The starting design was an antibody Fv directed at a plasmid stabilization protein from Pseudomonadota, seated across a mostly helical surface with a short strand at its edge.

Target: MKPLRLSDEARIELLRETAYYESKREGAGKRFREAVAASFDLIRRFPAGGAPGPASTRRTKVRGFPFTVVYRDESAAVVVFAIAPDRHQPGYWLPRTD

Starting Fv: VH: QVQLVQSGAEVKKPGASVKVSCKASGYNLIDYIMNWMRQAPGQGLEWMGWIWPQFNIITYADKFQGRVTFTLDTSISTAYMELSRLRSDDTAVYYCAREDLKRLGIIDYWGQGTLVTVSS VL: DVVMTQSPLSLPVTLGQPASISCRSSQSLLYRGGNTYLHWYLQKPGQSPQLLIYLVSNRFSGVPDRFSGSGSGTDFTLKISRVEAEDVGVYYCMQNLLTPNTFGQGTKLEIK

The two are predicted to dock like this:
Amino acid sequence: MKPLRLSDEARIELLRETAYYESKREGAGKRFREAVAASFDLIRRFPAGGAPGPASTRRTKVRGFPFTVVYRDESAAVVVFAIAPDRHQPGYWLPRTD
Amino acid sequence: QVQLVQSGAEVKKPGASVKVSCKASGYNLIDYIMNWMRQAPGQGLEWMGWIWPQFNIITYADKFQGRVTFTLDTSISTAYMELSRLRSDDTAVYYCAREDLKRLGIIDYWGQGTLVTVSS
Amino acid sequence: DVVMTQSPLSLPVTLGQPASISCRSSQSLLYRGGNTYLHWYLQKPGQSPQLLIYLVSNRFSGVPDRFSGSGSGTDFTLKISRVEAEDVGVYYCMQNLLTPNTFGQGTKLEIK
């Protein structure tokens, strides 16, 4: 399996949302991370399985949370550009794909 | 309470490899990012990369890409850093340090350091 | 890479007097509408680094209130209101907004 890498912006989004959910209920941050990890595992196994999008990206929902993983299958790695809130302006992450 | 205990000092010849261990206690290794840093004698700190166990994601600083490998053995709560094709300028104290996810990626506790000396 | 520049690199201080250390980053450490990823560490003689201040101004657990951090964007300051003997060591600023994570060169604080 190809390695998965996070953009710096995606890493910060993941850390921020983990902290947010944990602040609302003990253990919710861990549940959020487990859901994201499951999405990453699915993406690694089936990189063509996500819905297509701009700049040759694909997206996969985070089960149980209002987030979508935005990624691109590249030759050396699968690159995750965003852990995007479903309510955020569509495509706000596009500058990260350059 | 939180402790990171590293393996002992090593002396290596150029071209060899070294594998430094970092045993974690007082917390669950898989719930935190493990960072690796080094400090050459009389010099500052240099980040080598990190491993994020929950996601099975590893990032190496470009300088070390191709020579460094981070691994885990969660059954004994231990992280490893292996550096290959050693050069004299790899002589340094090597540190593991955990990164707290609840405090937005803060590196809070460090191991005691492992001196690796590379001499011909 | 983000370059972190500390000044001074050597800081002799009289016991009981204040000390101030500056750190400048080559680009903003503010994440859009959120936190600023600048941290301070102390490495006492013969020891590994220990966290003092995280996210610019938050004291880590057990850090005395004589330590304070301030700054924004690219310019940051660590202050010690009254230097004690136990404060001797090398102080580092560090950023972890952008990969690779980078440290300042260090400021060696000594009692004169």

Nothing here was measured; both the structures and the effects of mutations were computed predictions. Numbering is sequential along each chain. Binder residues carry a VH or VL label, and unlabelled residues belong to the target.

CDR-H2 supplied much of the hydrophobic contact. VH Trp52 lay against Leu6, Leu14 and Leu15, VH Phe55 against Leu14, Arg33, Val36, Ala37 and Phe40, and VH Ile57 against Leu4, Leu6 and Phe40. Arg11 was held between the two chains by VH Trp50, a salt bridge from VH Glu99 and a backbone hydrogen bond from VL Asn96. The VL loops also gathered around Ile12 and Asp8.

## Round 1: VL Y31R and VL T99L

The variant with VL Y31R and VL T99L was predicted to bind far worse than the starting design, which remained the parent. VL Tyr31 had covered Ile12, and VL Thr99 had hydrogen-bonded to Asp8 through both backbone and side chain. Leucine has no hydroxyl to offer, and arginine is a less natural partner for isoleucine, but without a reliable pose neither could be singled out.

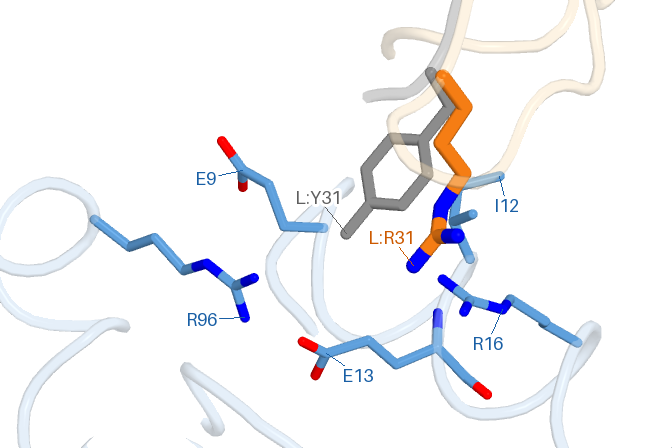
VL Y31R laid onto the parent's pose near Glu9, Ile12, Glu13, Arg16 and Arg96, with the old side chain gray, the new one orange and target residues blue. Only one of the repeated predictions is pictured each time, with dashes for its possible hydrogen bonds; the text counts only contacts that most of the models share.

## Round 2: VH Q54R and VL N96W

With VH Q54R and VL N96W, predicted binding dropped sharply. VH Gln54 had rested on Arg33 and hydrogen-bonded to it, so an arginine there may have met repulsion. Tryptophan could equally have crowded the spot where the VL Asn96 backbone engaged Arg11. The complex was too uncertain to check either idea.

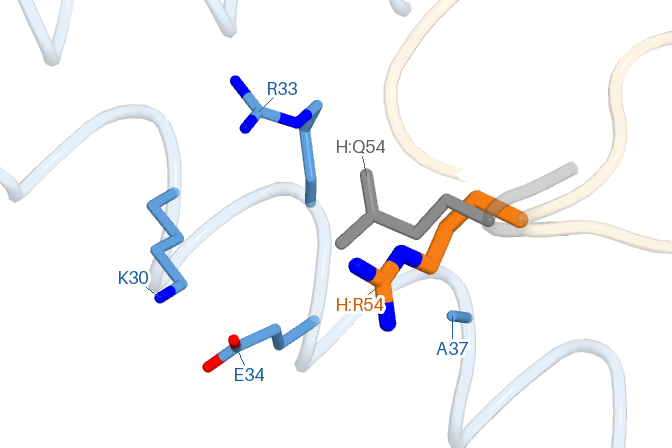
VH Q54R beside Lys30, Arg33, Glu34 and Ala37.

## Round 3: VH N56G and VL L98I

Once VH N56G and VL L98I were in the sequence, computed affinity was essentially unchanged, and the parent was kept. VH Gly56 gave up the backbone hydrogen bond to Arg44, and VL Ile98 only brushed Asp8, where leucine had packed. Arg11 lost its salt bridge to VH Glu99 but gained a bond to the VL Leu97 backbone, which perhaps compensated.

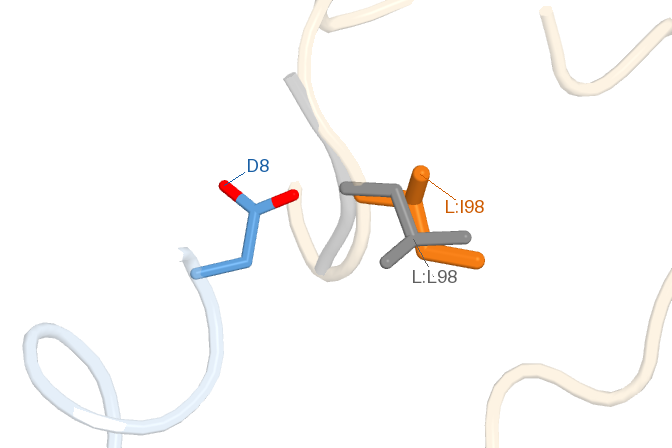
VL L98I next to Asp8.

## Round 4: VH E99Q and VH G105T

The Fv carrying VH E99Q and VH G105T was modelled as binding much less tightly than the parent, and it could not be placed with confidence. Glutamine removed the charge facing Arg11, although round 3 had lost that salt bridge at no net cost. VH Gly105 had just grazed Arg11 and Leu15, and a branched residue there may have distorted CDR-H3.

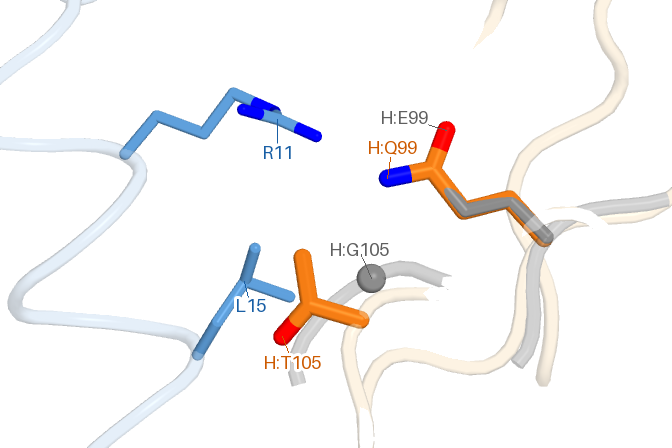
VH G105T and VH E99Q overlaid on the parent's pose, with Arg11 and Leu15.

## Round 5: VH E99D and VL L97E

The VH E99D and VL L97E variant was predicted to bind far worse, and no dependable pose emerged. Aspartate kept the charge of VH Glu99 but shortened its reach toward Arg11. Replacing VL Leu97 put a carboxylate where a hydrocarbon had met Ile12, and burying an unpaired charge is usually costly. Either could have been responsible.

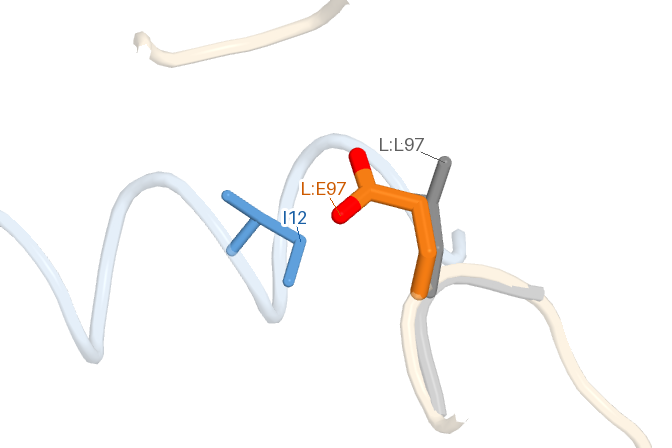
VL L97E overlaid on the parent's pose beside Ile12.

## Round 6: VH I57F and VL Y37I

Given VH I57F and VL Y37I, modelled binding fell steeply. VH Phe57 kept the isoleucine's partners and also reached Arg11, but VH Trp52 came off Leu6 and VH Asn56 lost its bond to Arg44, as though the ring had displaced its neighbours. VL Ile37 gave up the tyrosine's contact with Ile12 and only skimmed Arg16. A new salt bridge from VL Arg32 to Glu17 did not make up the difference.

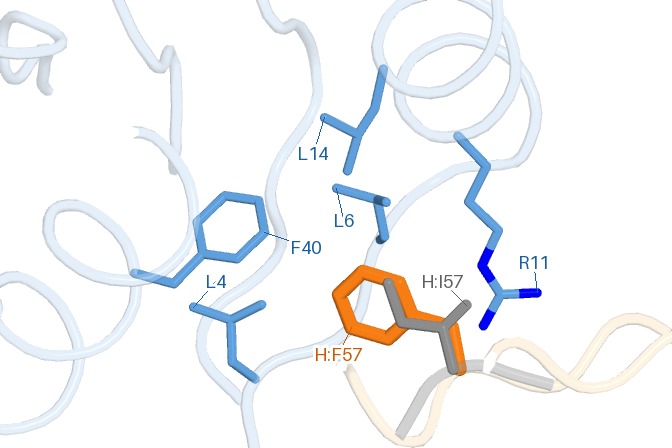
VH I57F among Leu4, Leu6, Arg11, Leu14 and Phe40, with the parent laid onto the new pose.

## Round 7: VH W52L and VH I57E

With VH W52L and VH I57E in place, expected affinity was far lower, and the Fv found no convincing position. Both original residues had sat on the hydrophobic patch around Leu6. Shrinking one and charging the other probably left that patch poorly covered.

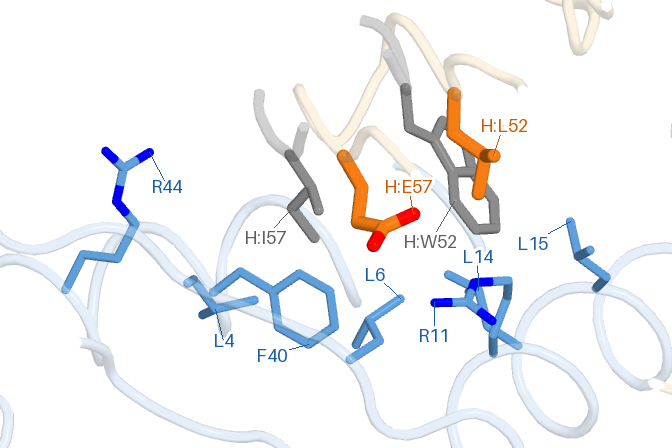
VH I57E and VH W52L with Leu4, Leu6, Leu14, Leu15 and Phe40.

## Round 8: VH W52I and VL N96Q

Combining VH W52I with VL N96Q gave an Fv predicted to bind much less tightly than the parent. The pose was again unresolved. Isoleucine could hardly span Leu6, Leu14 and Leu15 as the indole had, whereas VL Asn96 had bonded to Arg11 through its backbone, so the lost tryptophan seemed the likelier cause.

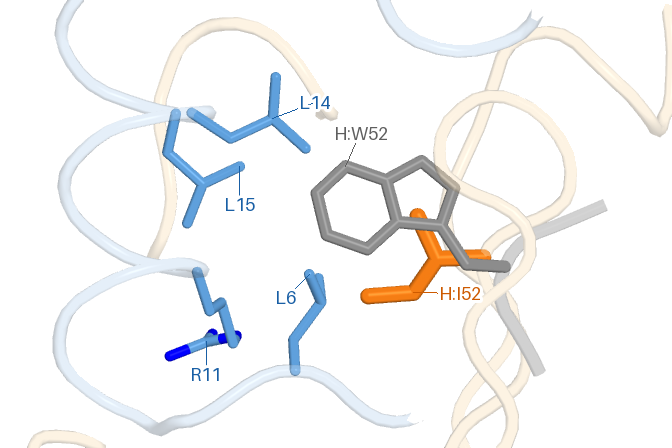
VH W52I overlaid on the parent's pose, with Leu6, Arg11, Leu14 and Leu15.

## Round 9: VH G105R and VL T99S

The VH G105R and VL T99S variant was computed to bind far worse, with no trustworthy pose. Serine retained the hydroxyl that VL Thr99 had offered Asp8. Arginine was the more drastic change, bringing bulk and positive charge to a glycine site near Arg11 and Leu15, where there may have been little room.

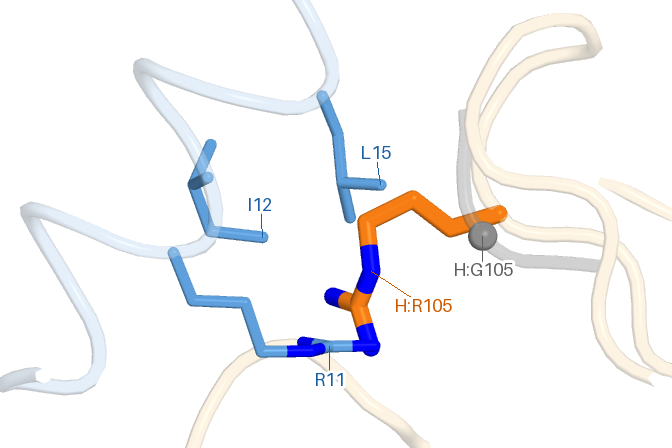
VH G105R overlaid on the parent's pose near Arg11, Ile12 and Leu15.

## Round 10: VH E99W and VL Y37W

After VH E99W and VL Y37W, predicted binding dropped a long way. One tryptophan replaced the acidic partner of Arg11, and the other enlarged a ring already touching Ile12. Crowding was plausible, but the geometry was too uncertain to show it. The starting design was still the parent.

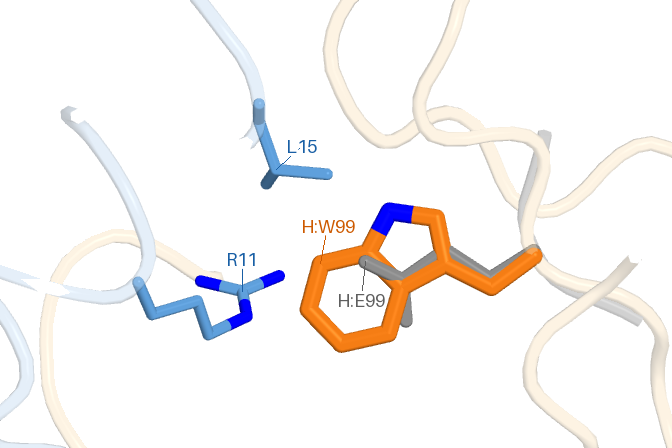
VH E99W overlaid on the parent's pose beside Arg11 and Leu15.

## Round 11: VL G33N and VL L98K

Once VL G33N and VL L98K were introduced, computed affinity was much higher, and this variant became the parent. VL Gly33 had made no consistent contact, whereas the asparagine lay against Arg16. VL Lys98 traded the leucine's packing on Asp8 for glancing contacts with Asp8, Glu9 and Arg11, and its charge may have suited the acidic pair even without a salt bridge.

Elsewhere, VH Asp31 settled against Lys30 and formed a salt bridge with Arg33, while Arg11 again exchanged VH Glu99 for the VL Leu97 backbone. The gain could not be assigned to either mutation alone.

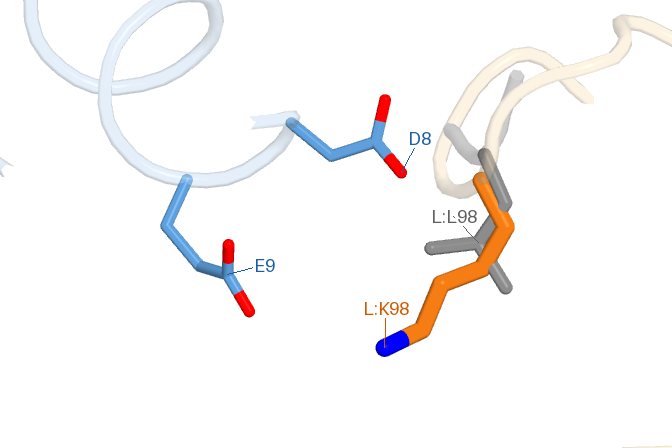
VL L98K near Asp8 and Glu9.

## Round 12: VH G105E and VL N96E

The Fv with VH G105E and VL N96E was modelled as binding far less tightly than the new parent. Where glycine had scarcely reached Leu15, VH Glu105 packed against Leu15, Arg16 and Ala19 and formed a salt bridge with Arg16. The backbone bond from VL position 96 moved from Arg11 to Arg16. However, the whole pose had shifted, taking VH Asp31 off Lys30 and VH Trp52 off Leu6. The new contacts apparently came at the expense of a better overall fit.

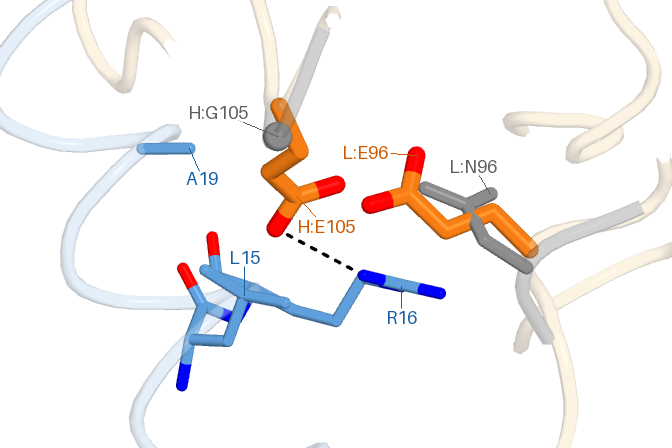
VH G105E and VL N96E with Leu15, Arg16 and Ala19, the parent laid onto the new pose.

## Round 13: VH I57A and VH L101D

The VH I57A and VH L101D variant was predicted to bind worse and was not kept. VH Ala57 still touched Leu6 but no longer reached Leu4 or Phe40. VH Asp101 gained a salt bridge to Arg33 while giving up the leucine's packing on Leu15 and Arg33. The VH Glu99 bridge to Arg11 returned, but VH Asp31 lost Lys30. Rearranged ion pairs seemed a poor substitute for hydrophobic contact.

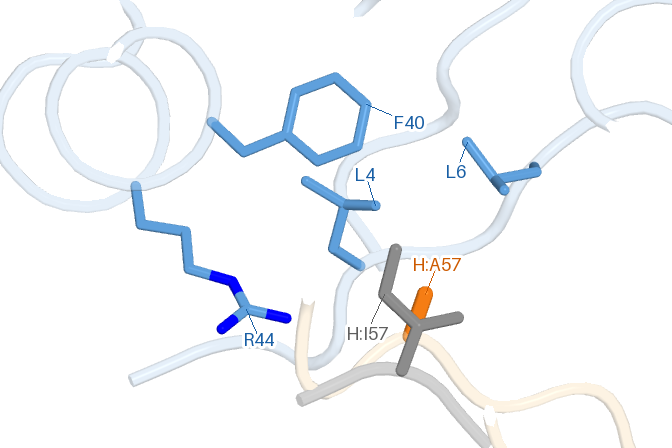
VH I57A with Leu4, Leu6, Phe40 and Arg44.

## Round 14: VL Y31H and VL N101F

With VL Y31H and VL N101F, predicted binding rose, and both mutations were carried into the parent. VL Tyr31 had been resting on Glu9 and Ile12; histidine kept the Ile12 contact and hydrogen-bonded to Glu9. VL Asn101 had lacked a steady partner, but phenylalanine lay against Arg11, which also regained its salt bridge to VH Glu99. Aromatic rings pair well with arginine, so either mutation could have helped. The VH Asp31 bridge to Arg33 and the VL Leu97 bond to Arg11 were lost along the way.

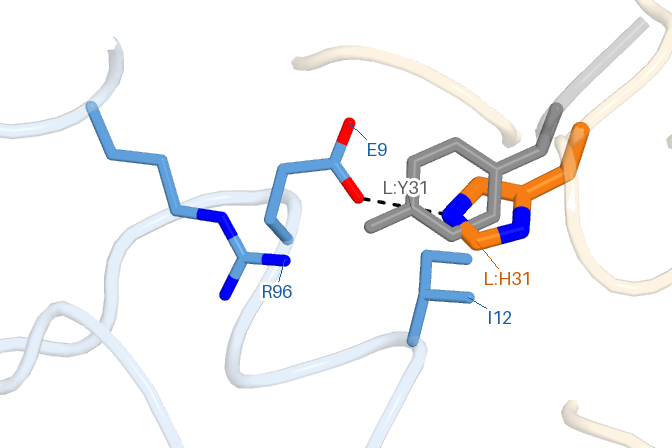
VL Y31H beside Glu9, Ile12 and Arg96.

## Round 15: VL L97E and VL T99R

Once VL L97E and VL T99R were added, expected affinity was far lower. VL Glu97 largely let go of Ile12, consistent with the concern in round 5. VL Arg99 formed a salt bridge with the threonine's old partner, Asp8, but also came close to the like-charged Arg5. Backbone bonds from VH Phe55 to Arg44 and VL Asn96 to Arg11 disappeared, suggesting a wider disturbance.

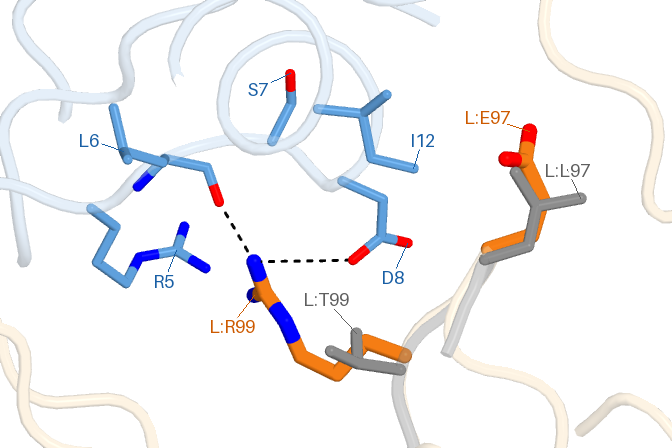
VL T99R and VL L97E with Arg5, Leu6, Ser7, Asp8 and Ile12.

## Round 16: VH N56D and VL N96Q

The Fv carrying VH N56D and VL N96Q was predicted to bind about as tightly as the parent, which was retained. VH Asp56 preserved the backbone bond to Arg44, while VL Gln96 lost its bond to Arg11 and made only marginal contact. Tolerance of that glutamine pointed further toward VH W52I as the trouble in round 8, though the background differed.

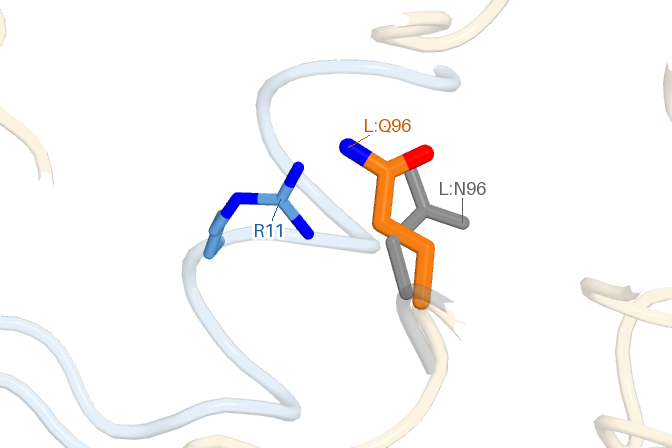
VL N96Q next to Arg11.

## Round 17: VH D31G and VL R32K

The VH D31G and VL R32K variant was computed to bind about the same and was not adopted. Glycine removed the salt bridge to Lys30, and VH Lys102 parted from Glu22. VL Lys32 grazed Tyr92 and avoided the arginine's close approach to Arg96. Either those bridges mattered little, or reduced repulsion offset their loss.

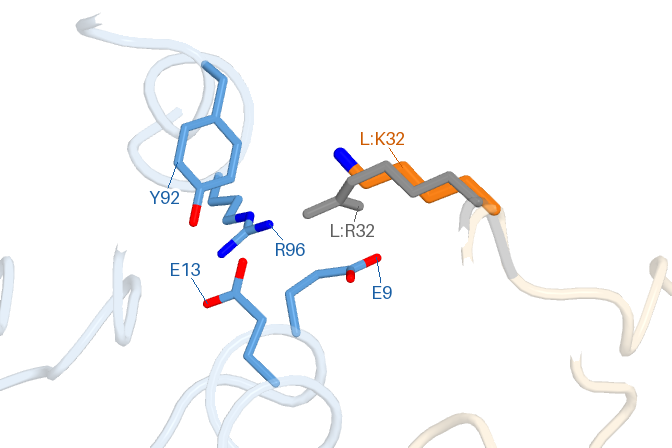
VL R32K near Glu9, Glu13, Tyr92 and Arg96.

## Round 18: VL R32K and VL T99S

Given VL R32K and VL T99S, modelled binding stayed level, and the parent stood. This time VL Lys32 remained near Arg96, as the arginine had. VL Ser99 lost the threonine's packing on Asp8 but kept its hydrogen bonding. The hydroxyl therefore seemed more important than the methyl group, making VH G105R the likelier culprit in round 9.

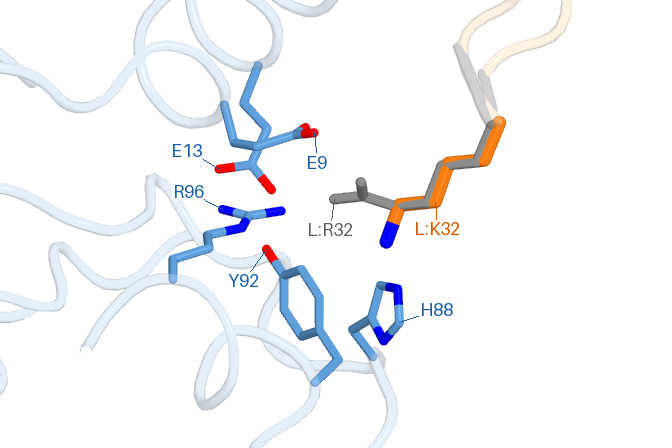
VL R32K with Glu9, Glu13, His88, Tyr92 and Arg96.

## The final design and what the target favored

The best design was the one from round 14, carrying VL Y31H, G33N, L98K and N101F with VH unchanged. It was predicted to bind far better than the start, with a confidently modelled interface.

Final Fv: VH: QVQLVQSGAEVKKPGASVKVSCKASGYNLIDYIMNWMRQAPGQGLEWMGWIWPQFNIITYADKFQGRVTFTLDTSISTAYMELSRLRSDDTAVYYCAREDLKRLGIIDYWGQGTLVTVSS VL: DVVMTQSPLSLPVTLGQPASISCRSSQSLLHRNGNTYLHWYLQKPGQSPQLLIYLVSNRFSGVPDRFSGSGSGTDFTLKISRVEAEDVGVYYCMQNLKTPFTFGQGTKLEIK

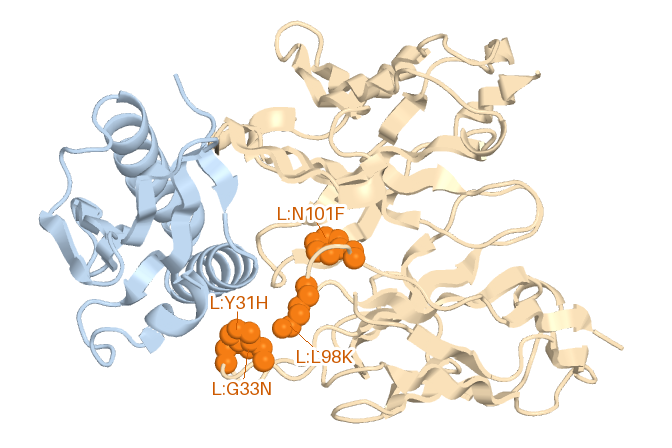
The final complex, with the target pale blue, the binder pale orange and side chains that differ from the start as orange spheres.

The predictions favored a closely fitted hydrophobic core: aromatics at VH 52 and 55 and sizeable aliphatic residues at VH 57 and 101, covering the target's leucines and Phe40. Around Ile12 they favored VL Leu97 and VL Tyr37, with VL His31 also able to bond to Glu9. Asp8 was well served by a small hydroxyl residue at VL 99.

In the best model, Arg11 was flanked by VH Trp50, VL Phe101 and VH Glu99. Every variant replacing that glutamate fared badly, even though its salt bridge came and went. The predicted gains came from pairs of VL mutations that each gave an idle position a partner, Arg16 for VL Asn33 or Arg11 for VL Phe101, and put a basic or hydrogen-bonding side chain near Asp8 or Glu9.

Because mutations came in pairs, these preferences remain inferences. The predictions argued against shrinking VH Trp52, resizing or charging VH Ile57, putting acids on hydrophobic contacts, and adding a side chain at VH Gly105. VH 31, VH 56 and VL 32 tolerated the changes tried, while new salt bridges did not rescue variants that disturbed the core packing.